The target was a bacterial pyridoxamine 5'-phosphate oxidase family protein.

Target sequence: MTLKEYFTTTEGTAVLSTADREGNVNSAIYARPHVMDDGRLAFLMRERLSYANISSNPRAAYLFKENGPGYQGKRLILNKVDESDDQELVESLRRTSHGSKKGDDITRVVYFQVTKELPLVGSGE

Starting nanobody, numbered sequentially along the chain: QVQLVESGGGSVQPGESLRLSCQASGRGADFFMMAWYRQAPGKQRELVARITGVGFTKYGDSAWGRFTISRDNTRNTVYLQMTSLNVEDTAVYYCNGVGYRYSKGFEILDYWGRGTQVTVSS

In silico complex, binder last:
């Protein structure tokens, strides 16, 4: 199953972990990424601590736990490679919810390359 | 207190070059993003270029291909190398630094310099 198929068909809860230049870590809840045709992951990121961190340090980790009992899911090791503030693109990537809107903060599309794909539990190769 | 001080502005003829510098100083002057904006008389302020701490850049339409932004993180300094200047580039150029504070919560802090005049006239 490709990552695109996986994130299209699988629901769960996820954490994006980021760090500043000095290695001070932040973890925040993030929705499933959009998987691009070239294999990059796209996240909608508000101008908050996670975005400030990846502006100083492009490395990140994404931990995804599937709904249900047990510990099924994935760990993705990521590196930021691009971003866009095109608001038409941002809006095209929002997933429908019951009319919910983001806050007033600037939202950008942030692109990451996946450098490793690991199971949620088990050996890290 | 945080201060941003621009320098390098002045008067030049069309086709010439200028290099602007902006020195950031003060407690909390470690910005995750720095930028140059400009405002010509009677116009709204517009982005010229921005750069993150890891070097990702974006250029405004008017700067594309002619201007280069760079930063020296150890000196907390951002530069704008401007080439092939024309009369439409006449404006006050402002340095911008974006940082954050995490006290009772996360807060974006937006700092601006006082600006430096660039005048292009024949």
């Amino acid at each position: 199953m490709t990552l695109k198929e996986y994130f299209t068909t699988t629901e769960g809860t996820a954490v994006l972990s980021t760090a500043d230049r000095e290695g001070n870590v932040n973890s925040a809840i993030y929705a499933r990424p959009h998987v691009m045709d070239d294999g990059r992951l796209a996240f909608l990121m508000r101008e908050r601590l996670s975005y400030a961190n990846i502006s100083s340090n492009p490395r990140a980790a994404y931990l995804f736990k599937e709904n249900g009992p047990g510990y099924q899911g994935k760990r993705l090791i990521l590196n930021k490679v691009d971003e866009s503030d095109d608001q038409e693109l941002v809006e095209s990537l929002r997933r429908t919810s019951h009319g919910s809107k983001k806050g007033d903060d600037i939202t950008r599309v942030v692109y990451f390359q996946v450098t490793k794909e690991l199971p949620l539990v088990g050996s890290g190769e | 207190q945080v201060q941003l001080v621009e320098s390098g502005g002045g008067s030049v003829q069309p086709g010439e070059s200028l290099r602007l510098s902006c020195q950031a100083s003060g407690r909390g002057a470690d910005f995750f993003m720095m930028a140059w904006y400009r405002q010509a008389p009677g116009k709204q302020r517009e982005l010229v270029a921005r750069i993150t701490g890891v070097g990702f850049t974006k250029y405004g339409d008017s700067a594309w291909g002619r201007f280069t932004i760079s930063r020296d993180n150890t000196r907390n300094t951002v530069y704008l190398q401007m080439t092939s200047l024309n009369v439409e580039d006449t404006a006050v150029y402002y340095c911008n630094g974006v940082g954050y504070r995490y006290s009772k919560g996360f807060e974006i802090l937006d700092y601006w310099g006082r600006g430096t005049q660039v005048t292009v006239s024949s």

All structures and binding outcomes here were computed, and none was measured in an experiment.

The G53Q variant was compared with the starting nanobody, and its predicted binding was better. In the binder's CDR2 loop, Gly53 had offered only a backbone hydrogen bond to target Ser55. Glutamine kept that bond, rested against target Arg21 and Ser56, and hydrogen-bonded to Ser56. These additions apparently outweighed a lost contact between binder Met33 and target Tyr51, and the variant became the template for further replacements.

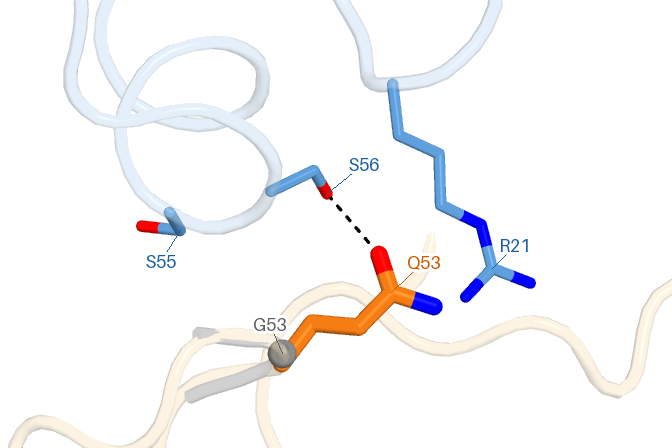
G53Q, with the old side chain in gray, the new one in orange, and target Arg21, Ser55 and Ser56 in blue. Each close-up shows one of several predicted models, with close polar atoms joined by dashes; the text goes by what most predictions agree on, which may be fewer bonds.

The modelled interaction suffered badly with F32L. The ring of Phe32, in CDR1, had lain against Tyr51, Ala52 and Ser55 on a target helix. With leucine the nanobody could not be placed reliably, perhaps because a smaller, branched side chain covers that surface poorly.

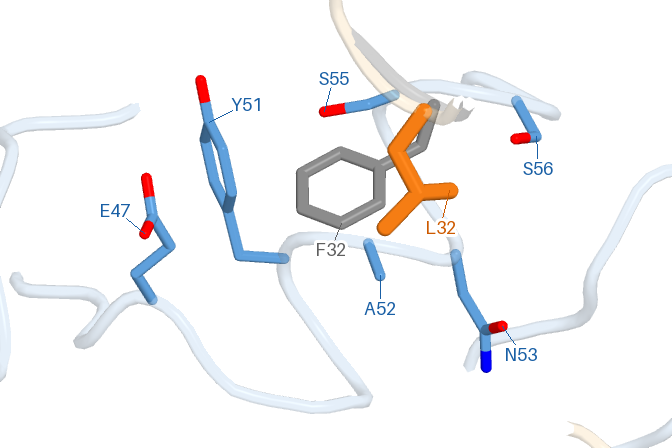
F32L laid onto the template's pose, near target Tyr51, Ala52 and Ser55.

For Q53S, the prediction was far worse, with no dependable binding position. Serine is probably too short to reproduce glutamine's contacts with target Arg21 and Ser56. Yet glycine had managed without them, so their loss does not explain the size of the drop.

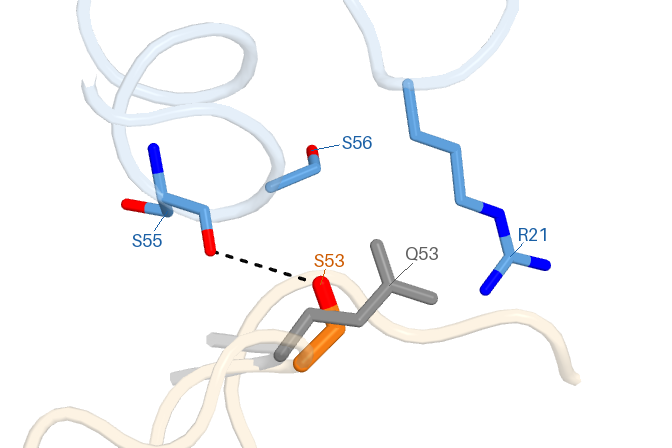
Q53S beside target Arg21, Ser55 and Ser56.

Set against the template, Q53N was also predicted to bind far worse, and its placement was uncertain. Asparagine carries glutamine's amide on a chain one carbon shorter, which suggests that the group needs the extra reach to engage target Ser56.

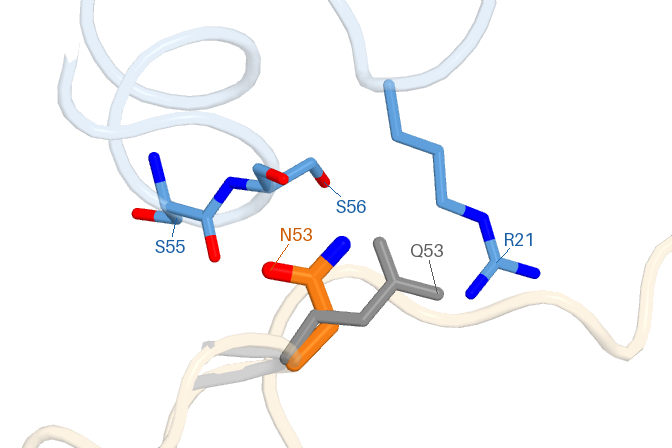
Q53N overlaid on the template's pose, with target Arg21, Ser55 and Ser56.

Computed binding fell sharply with F106M. Phe106, in CDR3, had nestled against target Arg48 and Leu49. Methionine is hydrophobic too, but no convincing complex emerged, possibly because a flexible chain is a poor substitute for a flat, rigid ring.

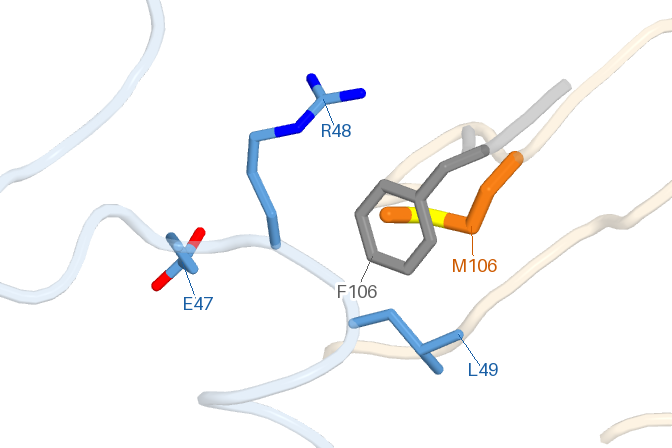
F106M laid onto the template's pose, near target Glu47, Arg48 and Leu49.

Y100F drew a far worse prediction. Tyr100, also in CDR3, had touched target Leu49 and Ala52, and removing just its hydroxyl left the binding position unresolved. Phenylalanine retains the ring, so those packing contacts do not explain the result.

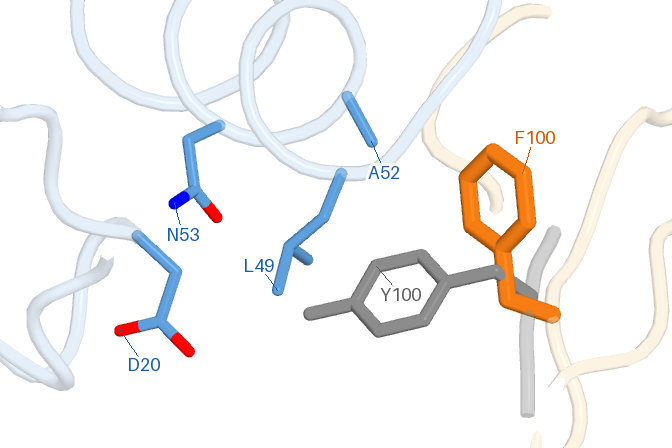
Y100F overlaid on the template's pose, with target Asp20, Leu49, Ala52 and Asn53.

The F106V variant was weighed against the template, and its modelled binding was far worse. No reliable arrangement was found. Short, branched valine probably could not span the surface of target Arg48 and Leu49 that the ring had covered.

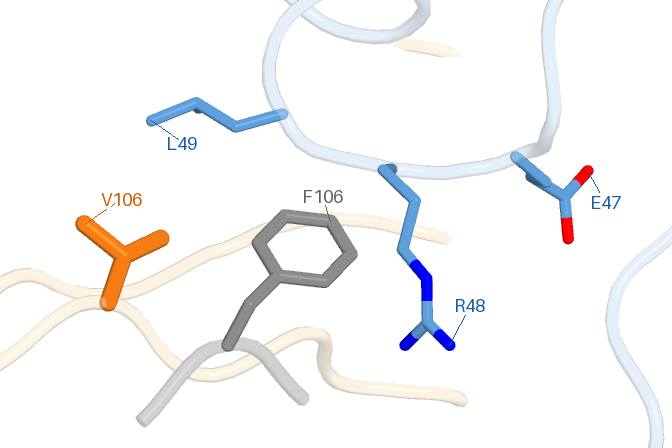
F106V beside target Glu47, Arg48 and Leu49.

The predicted interaction deteriorated greatly with R50V. Arg50, in CDR2, had formed salt bridges with target Glu83 and Asp85, despite lying near the target's positively charged Arg108. Valine can form neither bridge, and the lack of a settled complex suggests that the attraction had mattered more than the repulsion.

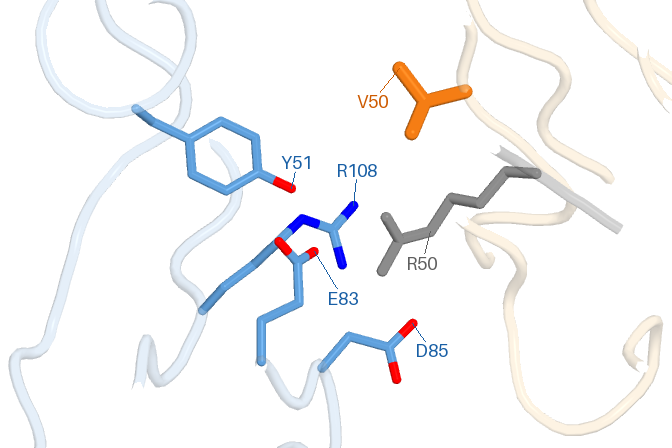
R50V among target Tyr51, Glu83, Asp85 and Arg108.

For F56Y, the computed verdict was far worse, with no trustworthy placement. Phe56, in CDR2, had leaned on Lys80 and Val81 in a target strand. The added hydroxyl may have crowded this site or been buried without a hydrogen-bonding partner.

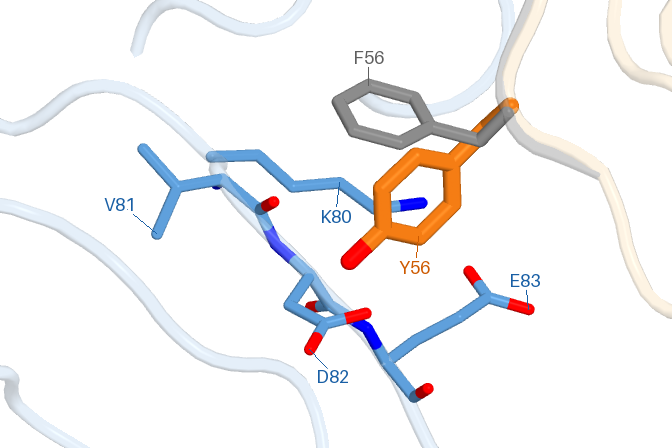
F56Y laid onto the template's pose, near target Lys80, Val81, Asp82 and Glu83.

Compared with the template, R50I was expected to bind far worse. Isoleucine offers more hydrophobic bulk than valine, but the nanobody again lacked a clear position. Both results pointed to a need for positive charge opposite target Glu83 and Asp85.

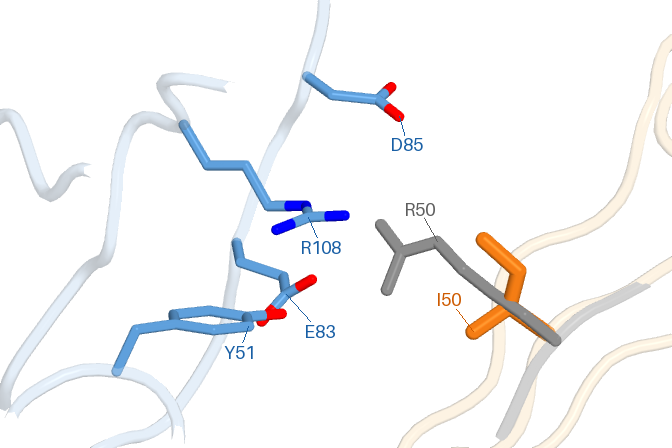
R50I overlaid on the template's pose, with target Glu83, Asp85 and Arg108.

Modelled binding suffered heavily with F32M. Like leucine, methionine gave no reliable complex when it replaced the ring facing target Tyr51, Ala52 and Ser55. Hydrophobicity alone seemed insufficient on this helix.

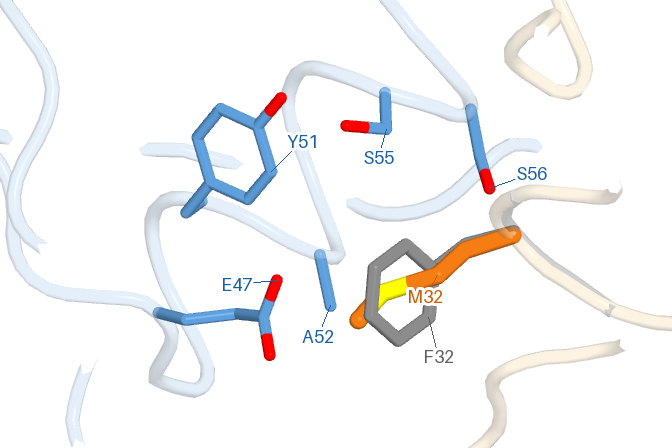
F32M laid onto the template's pose, near target Tyr51, Ala52 and Ser55.

The call on Q53L was worse predicted binding. Leucine preserved the packing against target Arg21 and Ser56 and the backbone bond to Ser55, but it could not make glutamine's hydrogen bond to Ser56. That narrow difference suggests that the amide contributed something beyond filling space, and Gln53 stayed.

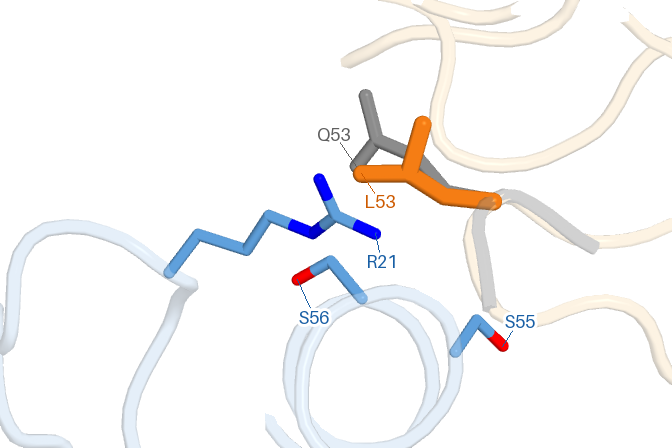
Q53L beside target Arg21, Ser55 and Ser56.

The F56L variant was judged far worse than the template in predicted binding, and its placement was doubtful. Leucine probably offered too little flat surface to target Lys80 and Val81. Together with the tyrosine result, this implied a site sensitive to side-chain shape.

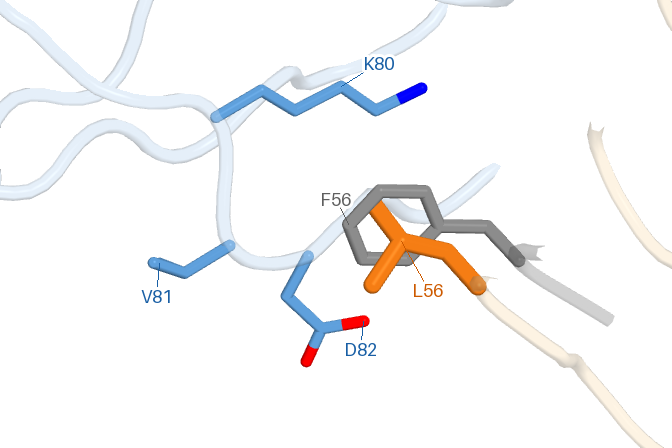
F56L beside target Lys80, Val81 and Asp82.

The computed interaction weakened greatly with F106L. Leucine joined methionine and valine in yielding no credible complex, strengthening the inference that target Arg48 and Leu49 favored an aromatic face, which can lie along both arginine and hydrocarbon side chains.

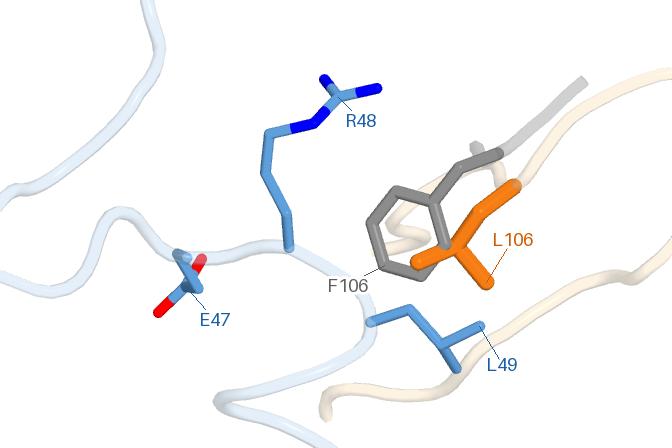
F106L overlaid on the template's pose, with target Glu47, Arg48 and Leu49.

For V54A, the prediction was better. Alanine at this CDR2 position gave up valine's packing against target Ser55, but kept the backbone bond to it and the contact with Ser56. Meanwhile, binder Thr52 gained a hydrogen bond to the backbone of target Ser55, binder Phe56 reached target Pro58, and binder Ile108 picked up contact with target Glu47, as in the starting design. The smaller side chain may have let the loop settle more closely. The template now carried G53Q/V54A.

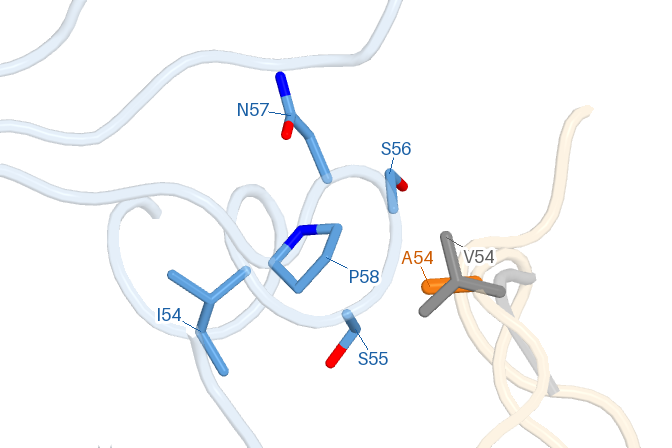
V54A beside target Ile54, Ser55, Ser56, Asn57 and Pro58.

The D110R variant was assessed against this new template, and its modelled binding was better. Asp110, in CDR3, had made no consistent contact with the target, whereas the longer, positive arginine formed a salt bridge with target Glu47. That pairing apparently more than offset the loss of a bridge between binder Asp30 and target Arg21, and D110R joined the template.

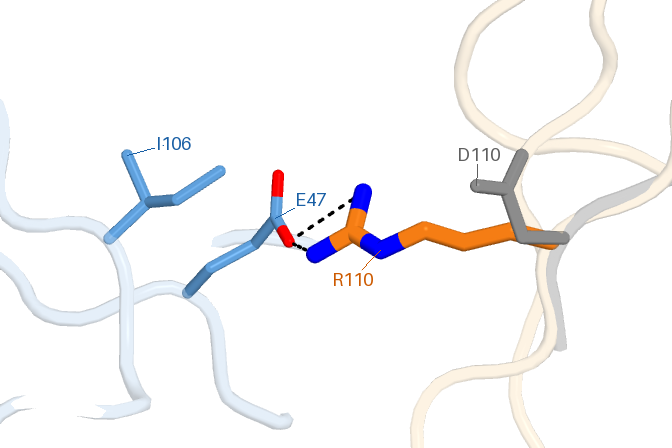
D110R beside target Glu47 and Ile106.

The predicted interaction suffered with R110L. Leucine lost the salt bridge to target Glu47 and found no lasting contact of its own. Binder Tyr102 newly touched target Leu49, but this seemingly did not make up for the missing charge pair, so Arg110 was kept.

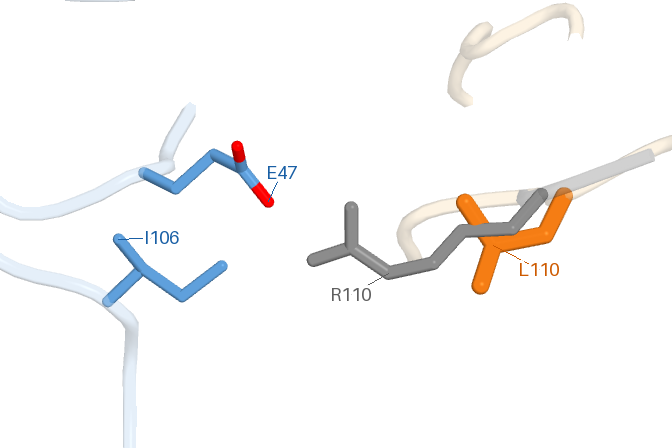
R110L beside target Glu47 and Ile106.

The best design overall was G53Q/V54A/D110R. It was predicted to bind far better than the starting nanobody, and its interface was modelled with confidence.

Final sequence: QVQLVESGGGSVQPGESLRLSCQASGRGADFFMMAWYRQAPGKQRELVARITQAGFTKYGDSAWGRFTISRDNTRNTVYLQMTSLNVEDTAVYYCNGVGYRYSKGFEILRYWGRGTQVTVSS

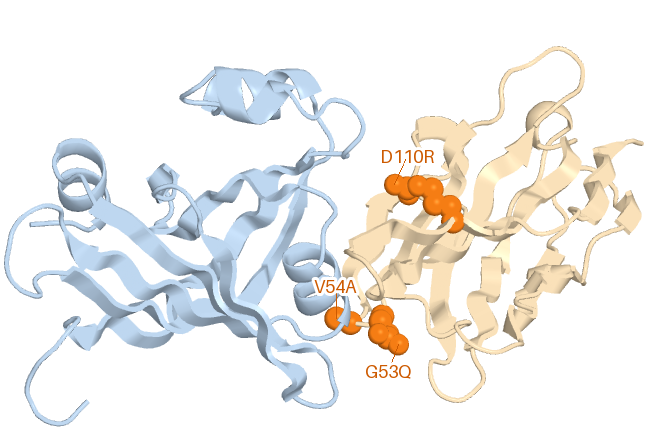
The whole final complex, with the target in pale blue, the binder in pale orange and the side chains that differ from the start as orange spheres.

Against this target, the predictions favored keeping the binder's aromatic contacts: Phe32 on target Tyr51, Ala52 and Ser55; Phe56 on target Pro58, Lys80 and Val81; Tyr100 on target Leu49 and Ala52; and Phe106 on target Arg48 and Leu49. They also favored arginine opposite the target's acidic residues, with binder Arg50 meeting Glu83 and Asp85, and binder Arg110 meeting Glu47. Where the CDR2 backbone bonded to target Ser55, the preferred pair was a long, hydrogen-bonding glutamine at binder position 53 and a small alanine at 54.

The replacements to avoid, by the same predictions, were nonaromatic side chains at binder positions 32, 56 and 106, hydrophobic ones at 50 and 110, and serine, asparagine or, less severely, leucine at 53. Even adding a hydroxyl at 56 or removing one at 100 carried a large predicted cost.